# Tuning a nanobody against a Marinomonas protein

The target is a DUF2384 domain-containing protein from Marinomonas.

Target sequence: MNDKSTKENASNLPADKIIATVVLWLDEQCPHERWDLSDEQMCVLLGGITVSTWNQWKETARINDSLQVDQETIDTLAMLVSIYKMIHLSSPTGFKYDFFKKPIDHPTFNGKSAREFMLENPSLDDFPLCQDSCRLICYYK

Starting nanobody, numbered sequentially along the chain: QVQLQESGGGLVQAGGSLRLSCAASGSISSINFMTWYRQAPGKQREWVATMFGGGVTFYASSVEGRFTLSRDNAKNTVYLQMNSLKPEDTAVYYCNLYYRGTDYWGQGTQVTVSS

Predicted structure:
């Protein structure tokens, strides 16, 4: 996976490997000191999949270094990763996970954290609102 | 029916910079999986960089630190900023969108780096 990915993999493989990498990376964000998401909560964010499906994705990604999912899942993964990156790029060093979990005084969040907002509004229609609101908040901090 | 249009290629001296653009149009709801490939004459097509969503980028080791992806959501366009160009970066650069199980390709744009 790391950089160059081998020469024989330069054709079609990056898509499936990137999806596998993103799934395993999201799992790494779940611990309490990071995003603090249970498997059930991650499943909510991923469009209401089952914990069994989530576990199967992680297992497939670990073993095969490759994973295929449908387009709606790709779009959801992309949005979650984009929110993470916006928060990380905008957060002070050492506080990047705090912003995701801390209450926010902003009309979009109404005193809830980005984490709480997304868990209560787990759709591709609402995630862009969360991302845009996080961007604005980070600019004014 | 998805169409991709690359632009920004050209001739540049070693150490120079170019910015490639890939604009997507047609019946698509997202451009969350855009990839740049390149192909030099007589060689196999090589993966260069992938943008996943608006925030995460992956780079081949040969270009990491020199090439940077970015996007303009309003224009459905992904950019590849290529700095510190080397003669071995000479190739036709192709934009790819992976969408609904299908790879869509642009026509390619030539990048030539003279020493």
């Amino acid at each position: 996976m790391n950089d160059k990915s081998t020469k024989e993999n330069a054709s079609n493989l990056p898509a499936d490997k990137i999806i596998a990498t993103v799934v395993l990376w999201l799992d790494e964000q779940c611990p309490h000191e990071r995003w603090d998401l249970s498997d059930e909560q991650m499943c909510v964010l991923l469009g209401g999949i089952t914990v069994s499906t989530w576990n199967q994705w992680k297992e497939t990604a670990r073993i095969n270094d490759s994973l295929q999912v449908d387009q709606e899942t790709i779009d959801t993964l992309a949005m979650l990763v984009s929110i993470y990156k916006m928060i990380h790029l905008s957060s002070p060093t050492g506080f990047k996970y705090d912003f995701f979990k801390k209450p926010i005084d902003h009309p979009t969040f109404n005193g809830k954290s980005a984490r709480e907002f997304m868990l209560e509004n787990p759709s591709l229609d609402d995630f862009p609102l969360c991302q845009d609101s996080c961007r604005l908040i980070c600019y004014y901090k | 029916q998805v169409q991709l249009q690359e632009s920004g290629g050209g001739l540049v001296q070693a150490g120079g910079s170019l910015r490639l653009s890939c604009a997507a149009s047609g019946s698509i709801s997202s451009i969350n999986f855009m990839t740049w490939y390149r192909q030099a004459p007589g060689k196999q097509r090589e993966w260069v960089a992938t943008m996943f969503g608006g925030g995460v980028t992956f780079y081949a080791s040969s270009v990491e630190g020199r090439f940077t992806l970015s996007r303009d959501n309003a224009k459905n366009t992904v950019y590849l900023q290529m700095n510190s160009l080397k003669p071995e970066d000479t190739a036709v650069y192709y934009c790819n969108l992976y969408y609904r199980g299908t790879d869509y390709w642009g026509q390619g744009t030539q990048v030539t780096v003279s020493s």

All structures and binding outcomes here are computed predictions, and none has been measured.

1. Does V56→F tend to improve or spoil binding? Result: it is predicted to improve it. In the binder's CDR2, valine touches only target V81. Phenylalanine also reaches V22 and W25 as the pose shifts, so the larger ring probably covers this hydrophobic patch more fully. The variant becomes the running best.

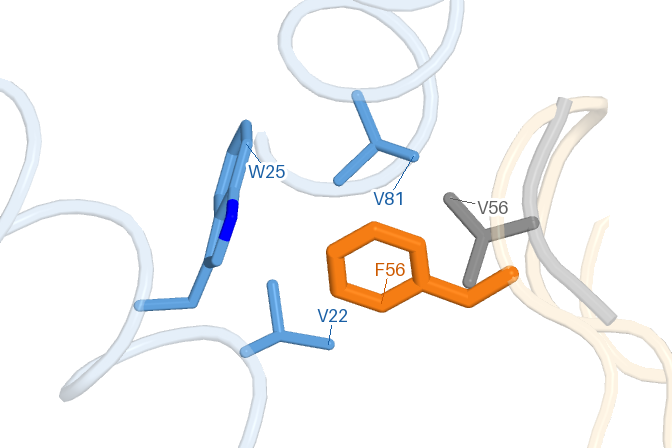
V56→F beside target V22, W25 and V81, with the old side chain gray, the new one orange and target residues blue. Here and below, any dashes link polar atoms that lie close in one sampled model; only those that persist from model to model count as bonds in the text.

2. How does F33→Y change binding? Result: it boosts predicted binding and is carried forward. This CDR1 ring leaves target A15, I18 and I19 for I74, and the pose moves again. Binder S30 and N32 lose hydrogen bonds to target D75, and G54 loses its bond to S82. Binder N32 now bonds to S82, while W47 and F52 pick up target P14 and I19. The benefit may come from this reseating more than from the hydroxyl itself.

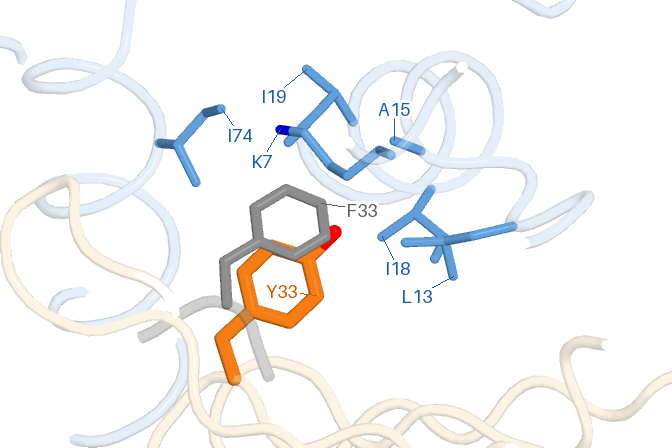
F33→Y with target A15, I18, I19 and I74.

3. Is binding gained or reduced with F56→V? Result: sharply reduced, in the prediction. Phenylalanine lies against target T21, V22, W25 and V81, and restoring valine leaves no reliable pose. The shifted interface seems to depend on the ring, so F56 stays.

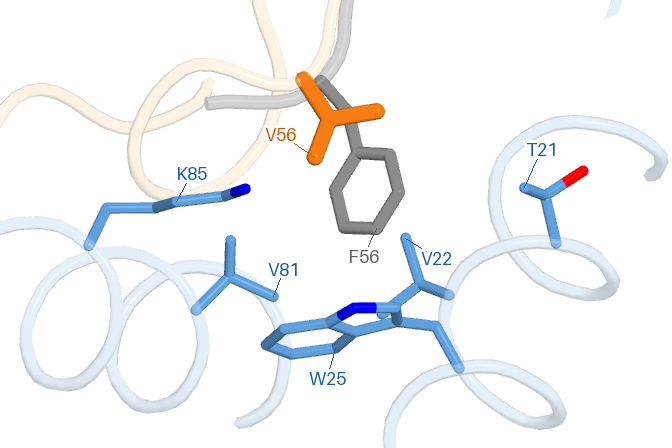
F56→V, overlaid on the earlier design's pose, near target T21, V22, W25 and V81.

4. Does F52→W weaken the interaction? Result: yes, it is predicted to weaken greatly. F52 in CDR2 nestles among target I18, I19, V22, I74, L77 and A78. With tryptophan the binder cannot be placed confidently, suggesting that this hydrophobic pocket has little room to spare.

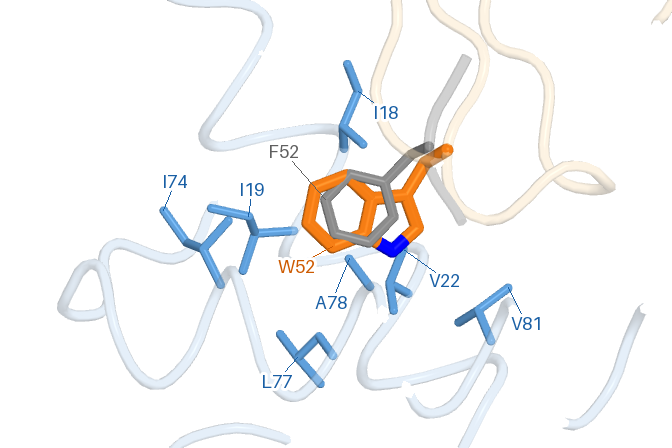
F52→W among target I18, I19, V22, I74, L77 and A78.

5. Is G55→T likely to help or hurt binding? Result: it is expected to hurt. Glycine in CDR2 only grazes target K85. Threonine adds contact with V81, but binder framework residue W47 loses its backbone hydrogen bond to target S11. A branched side chain may sit awkwardly in this loop, though the contacts do not settle the cause.

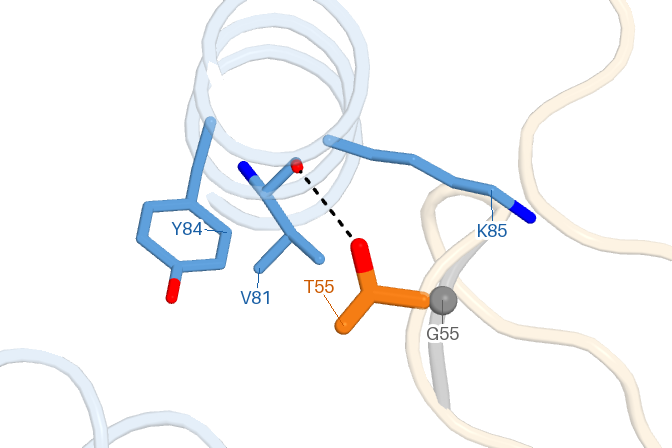
G55→T near target V81, Y84 and K85.

6. What does F56→Y/R100→W do to binding? Result: it severely erodes predicted binding, leaving no dependable pose. Tyrosine brings a hydroxyl to the largely hydrophobic patch around target W25. In CDR3, tryptophan replaces an arginine that forms a salt bridge with target D125 and hydrogen bonds with D75 and the L124 backbone. Either change could be responsible.

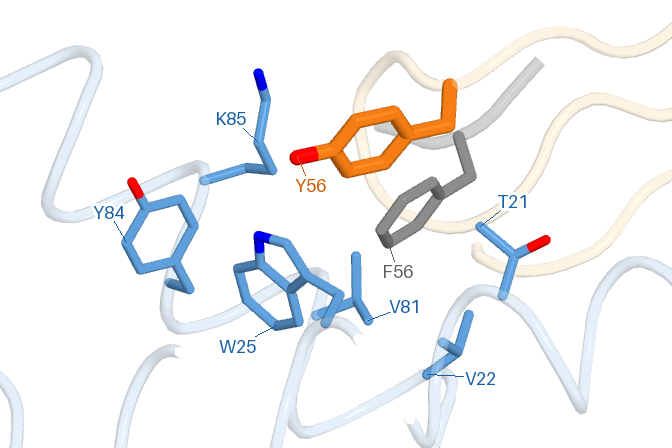
F56→Y near target T21, V22, W25 and V81.

7. Does F52→I/F58→Y bring a gain or a loss? Result: a large predicted loss, with the docking uncertain. Isoleucine keeps position 52 hydrophobic but lacks the flat ring that fills the target pocket. Tyrosine adds polarity where F58, also in CDR2, rests on target I18 and T21. Their effects cannot be separated.

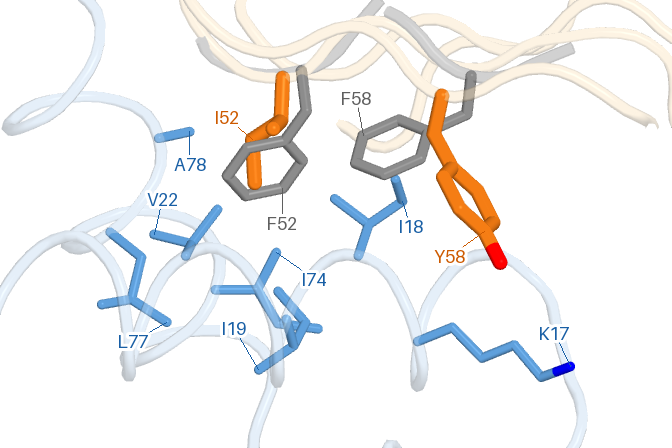
F52→I/F58→Y with target I18, I19, V22, I74, L77 and A78.

8. Does T35→Q/F52→W/F58→Y/G101→N loosen the interaction? Result: yes, drastically in the model, which finds no convincing pose. Binder T35 in CDR1 only brushes target L13, as G101 in CDR3 does Q71 and D75. The variant also alters the well-packed rings at 52 and 58. F52→W does similar damage alone, so little can be learned about the other changes.

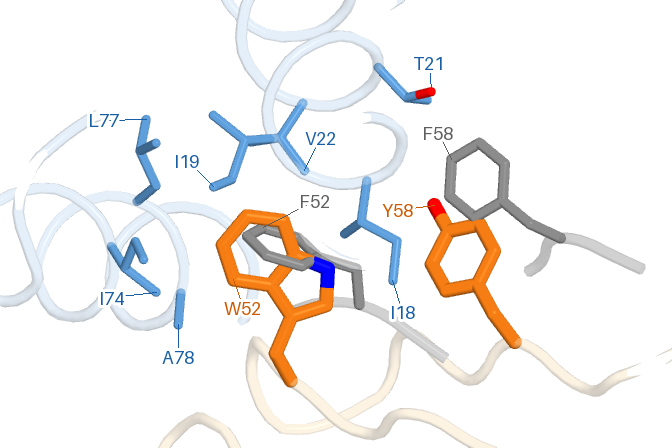
F52→W/F58→Y near target I18, T21, V22 and L77.

9. Does N32→Y/Y98→R tend to improve or spoil binding? Result: it is predicted to improve it, and both changes join the running best. In CDR1, position 32 trades contact with target A78 and a hydrogen bond to S82 for packing against M79. In CDR3, position 98 keeps target Q71 but releases I74. Aromatic rings often pair well with methionine, though neither change is tested alone.

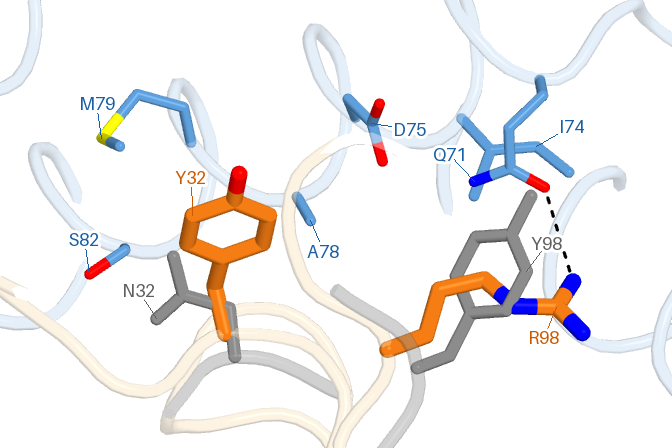
N32→Y/Y98→R with target Q71, I74, A78, M79 and S82.

10. How does Y32→W/Y33→E/G55→P/G101→L affect binding? Result: predicted binding falls steeply. Binder W32 keeps target M79 and adds P128, while E33 swaps packing on I74 for a salt bridge with K7. Binder P55 meets target V81 and K85, and L101 touches D75 and L124 but loses glycine's backbone bond to D75. Binder S29 and R98 also gain polar contacts. These additions do not explain the drop, which might reflect the missing ring at 33 or strained loops.

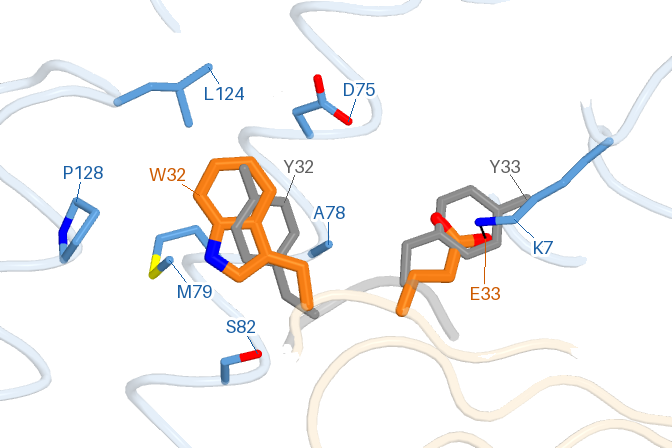
Y32→W/Y33→E near target K7, M79 and P128.

11. Is binding gained or reduced with T35→V? Result: greatly reduced, by prediction. Threonine's faint contact with target L13 disappears, and binder W47 loses both its packing on L13 and its backbone bond to S11. Valine is nearly the same size, so threonine's hydroxyl may help organize this face of the nanobody.

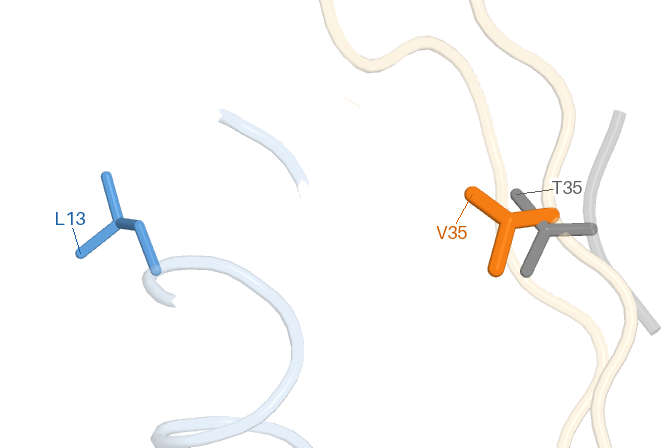
T35→V beside target L13.

12. Does F52→I/F56→L/R100→L/G101→D weaken the interaction? Result: yes, the modelled interaction is far weaker and has no trustworthy pose. The binder gives up the rings that meet target V22 and its neighbors, along with R100's salt bridge to D125. Aspartate also brings negative charge to position 101, whose backbone had bonded to the acidic target D75. Any of these could contribute.

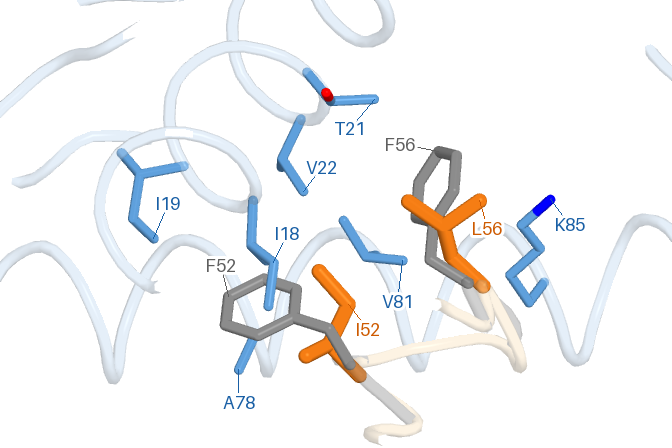
F52→I/F56→L, overlaid on the earlier design's pose, near target I18, V22, A78 and V81.

13. Is S29→R/Y32→K/R98→N/R100→K likely to help or hurt? Result: it is expected to hurt badly, and no clear pose emerges. Binder S29 in CDR1 only skims target P128 and D132. The other changes replace the side chains that meet target M79, Q71 and D125. Exchanging a ring for a charge beside M79 is one plausible cost.

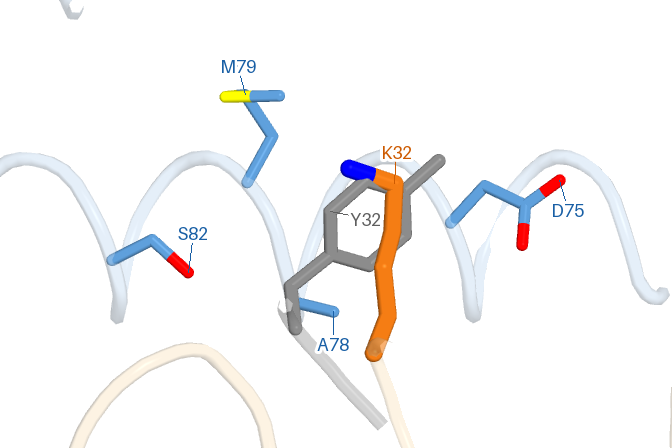
Y32→K near target D75, A78, M79 and S82.

14. What does I31→R/G53→Q do to binding? Result: it strongly erodes predicted binding and leaves the pose unresolved. I31 in CDR1 has no consistent target contact, while G53 in CDR2 bonds backbone to backbone with target S82. Glutamine may crowd that close approach, or arginine may disturb CDR1.

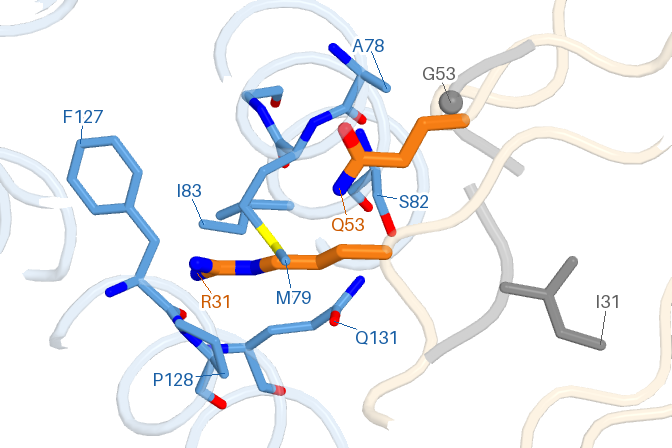
G53→Q/I31→R, overlaid on the earlier design's pose, near target A78, M79, S82 and P128.

15. Does G55→F/R100→K bring a gain or a loss? Result: neither, as predicted binding is about the same. Binder F55 spreads over target V81, Y84 and K85, which glycine hardly reaches. Binder K100 loses arginine's bonds to target L124 and D125 and only grazes D75. A gain may be offsetting a loss, and the running best stands.

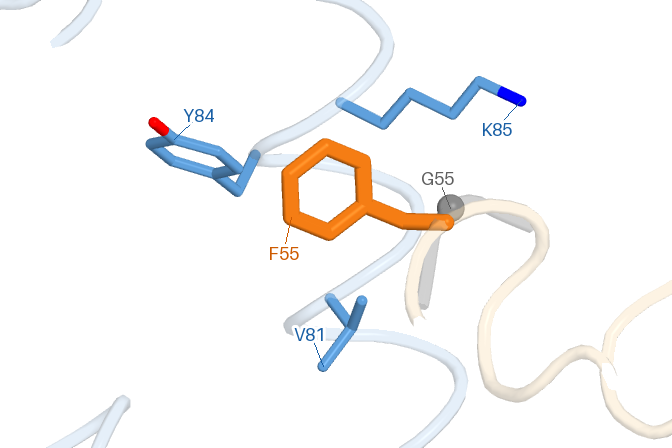
G55→F against target V81, Y84 and K85.

16. Does S30→N/Y33→F/G53→S/G55→F weaken the interaction? Result: no, it is predicted to tighten, and this variant becomes the running best. Binder F33 touches target A15 and I18 as well as I74, and F55 covers V81, Y84 and K85. Binder S53 replaces glycine's bond to target S82 with one to the A78 backbone, and packs against A78 and V81. The added packing may outweigh the lost bonds from binder positions 30, 47 and 100 to target Q131, S11 and D125, respectively. No single change can claim the credit.

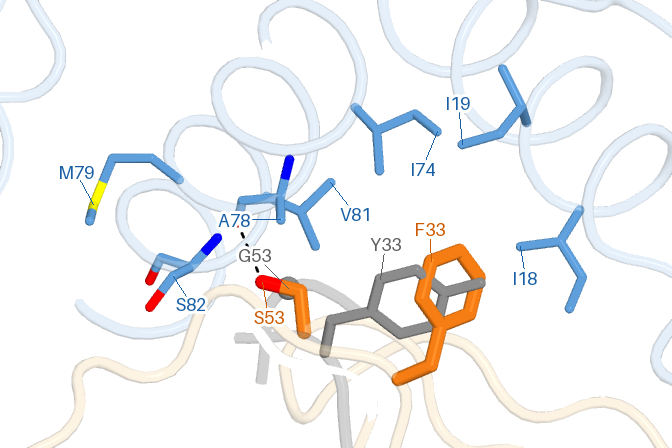
G53→S/Y33→F with target I18, I74, A78 and V81.

17. Does S53→K tend to improve or spoil binding? Result: it is predicted to spoil it. Lysine still touches target A78 and gains a backbone bond to K85, but loses serine's hydrogen bond and its contact with V81. Binder Y32 picks up target I74 and D75, while F33 loses I74 and F52 loses I19 and L77. The long side chain appears to unseat the central rings.

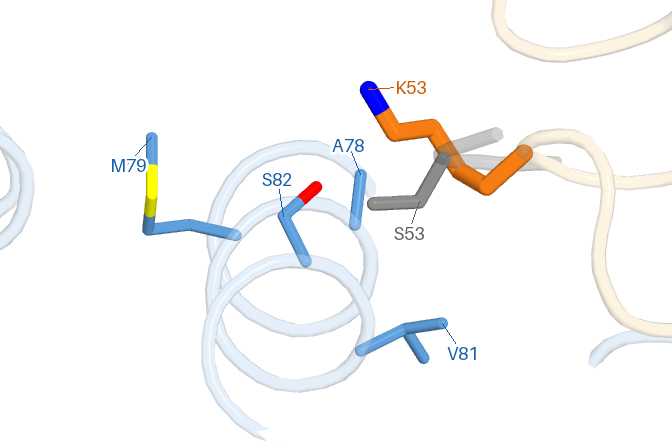
S53→K near target A78, V81 and S82.

18. How does R98→Q/R100→K change binding? Result: it leaves predicted binding about as is, so neither change is kept. Binder position 98 merely brushes target L13 either way. Lysine gives up R100's salt bridge, now with target D75, while binder N30 bonds to the target's A78 backbone and Y32 touches D75. The salt bridge seems replaceable here.

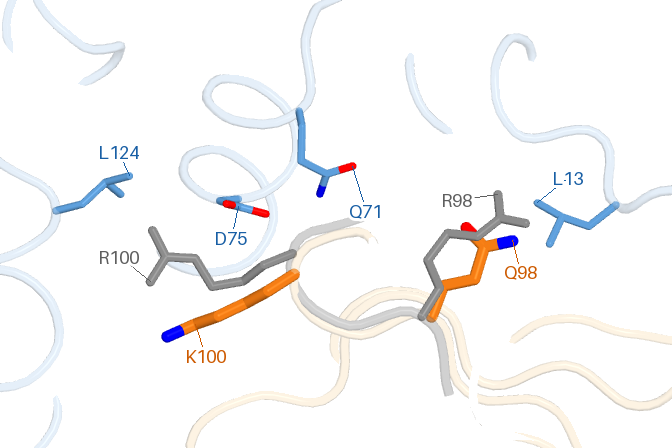
R98→Q/R100→K near target L13, Q71 and D75.

The overall best is variant 16, which differs from the start by S30→N/N32→Y/G53→S/G55→F/V56→F/Y98→R. It has a confidently modelled interface and is predicted to bind far better than the starting nanobody.

Final sequence: QVQLQESGGGLVQAGGSLRLSCAASGSISNIYFMTWYRQAPGKQREWVATMFSGFFTFYASSVEGRFTLSRDNAKNTVYLQMNSLKPEDTAVYYCNLRYRGTDYWGQGTQVTVSS

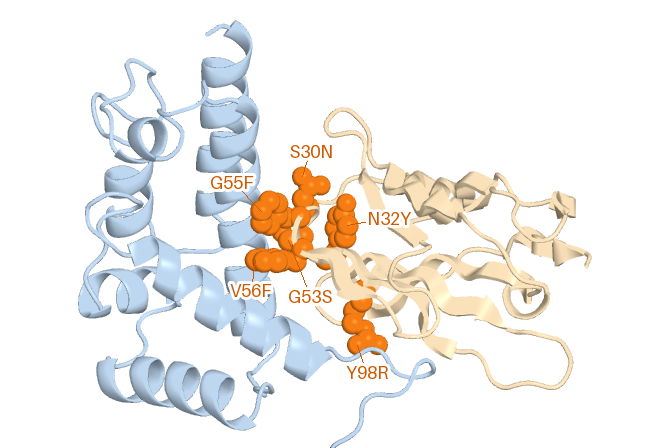
The final complex, with the target pale blue, the binder pale orange and side chains that differ from the start as orange spheres.

For this target, the predictions favor aromatic packing against its helices, led by CDR2. Binder F52 fills the pocket formed by target I18, I19, V22, L77 and A78, and F56 covers V22, W25 and V81. Around them, F55 lies on target V81, Y84 and K85, F58 on I18 and T21, and F33 on A15, I18 and I74, although tyrosine also serves at 33.

Binder position 53 seems to need a small residue, glycine or serine, close to target A78. Framework W47 holds the target loop from S11 to P14, apparently supported by T35. R100 pairs with target D75, but lysine is tolerated in some combinations.

The predictions argue against tryptophan at binder position 52, valine at 56 or 35, threonine at 55 and lysine at 53. They also discourage trading rings for charges, since extra salt bridges do not rescue the variant that puts glutamate at 33.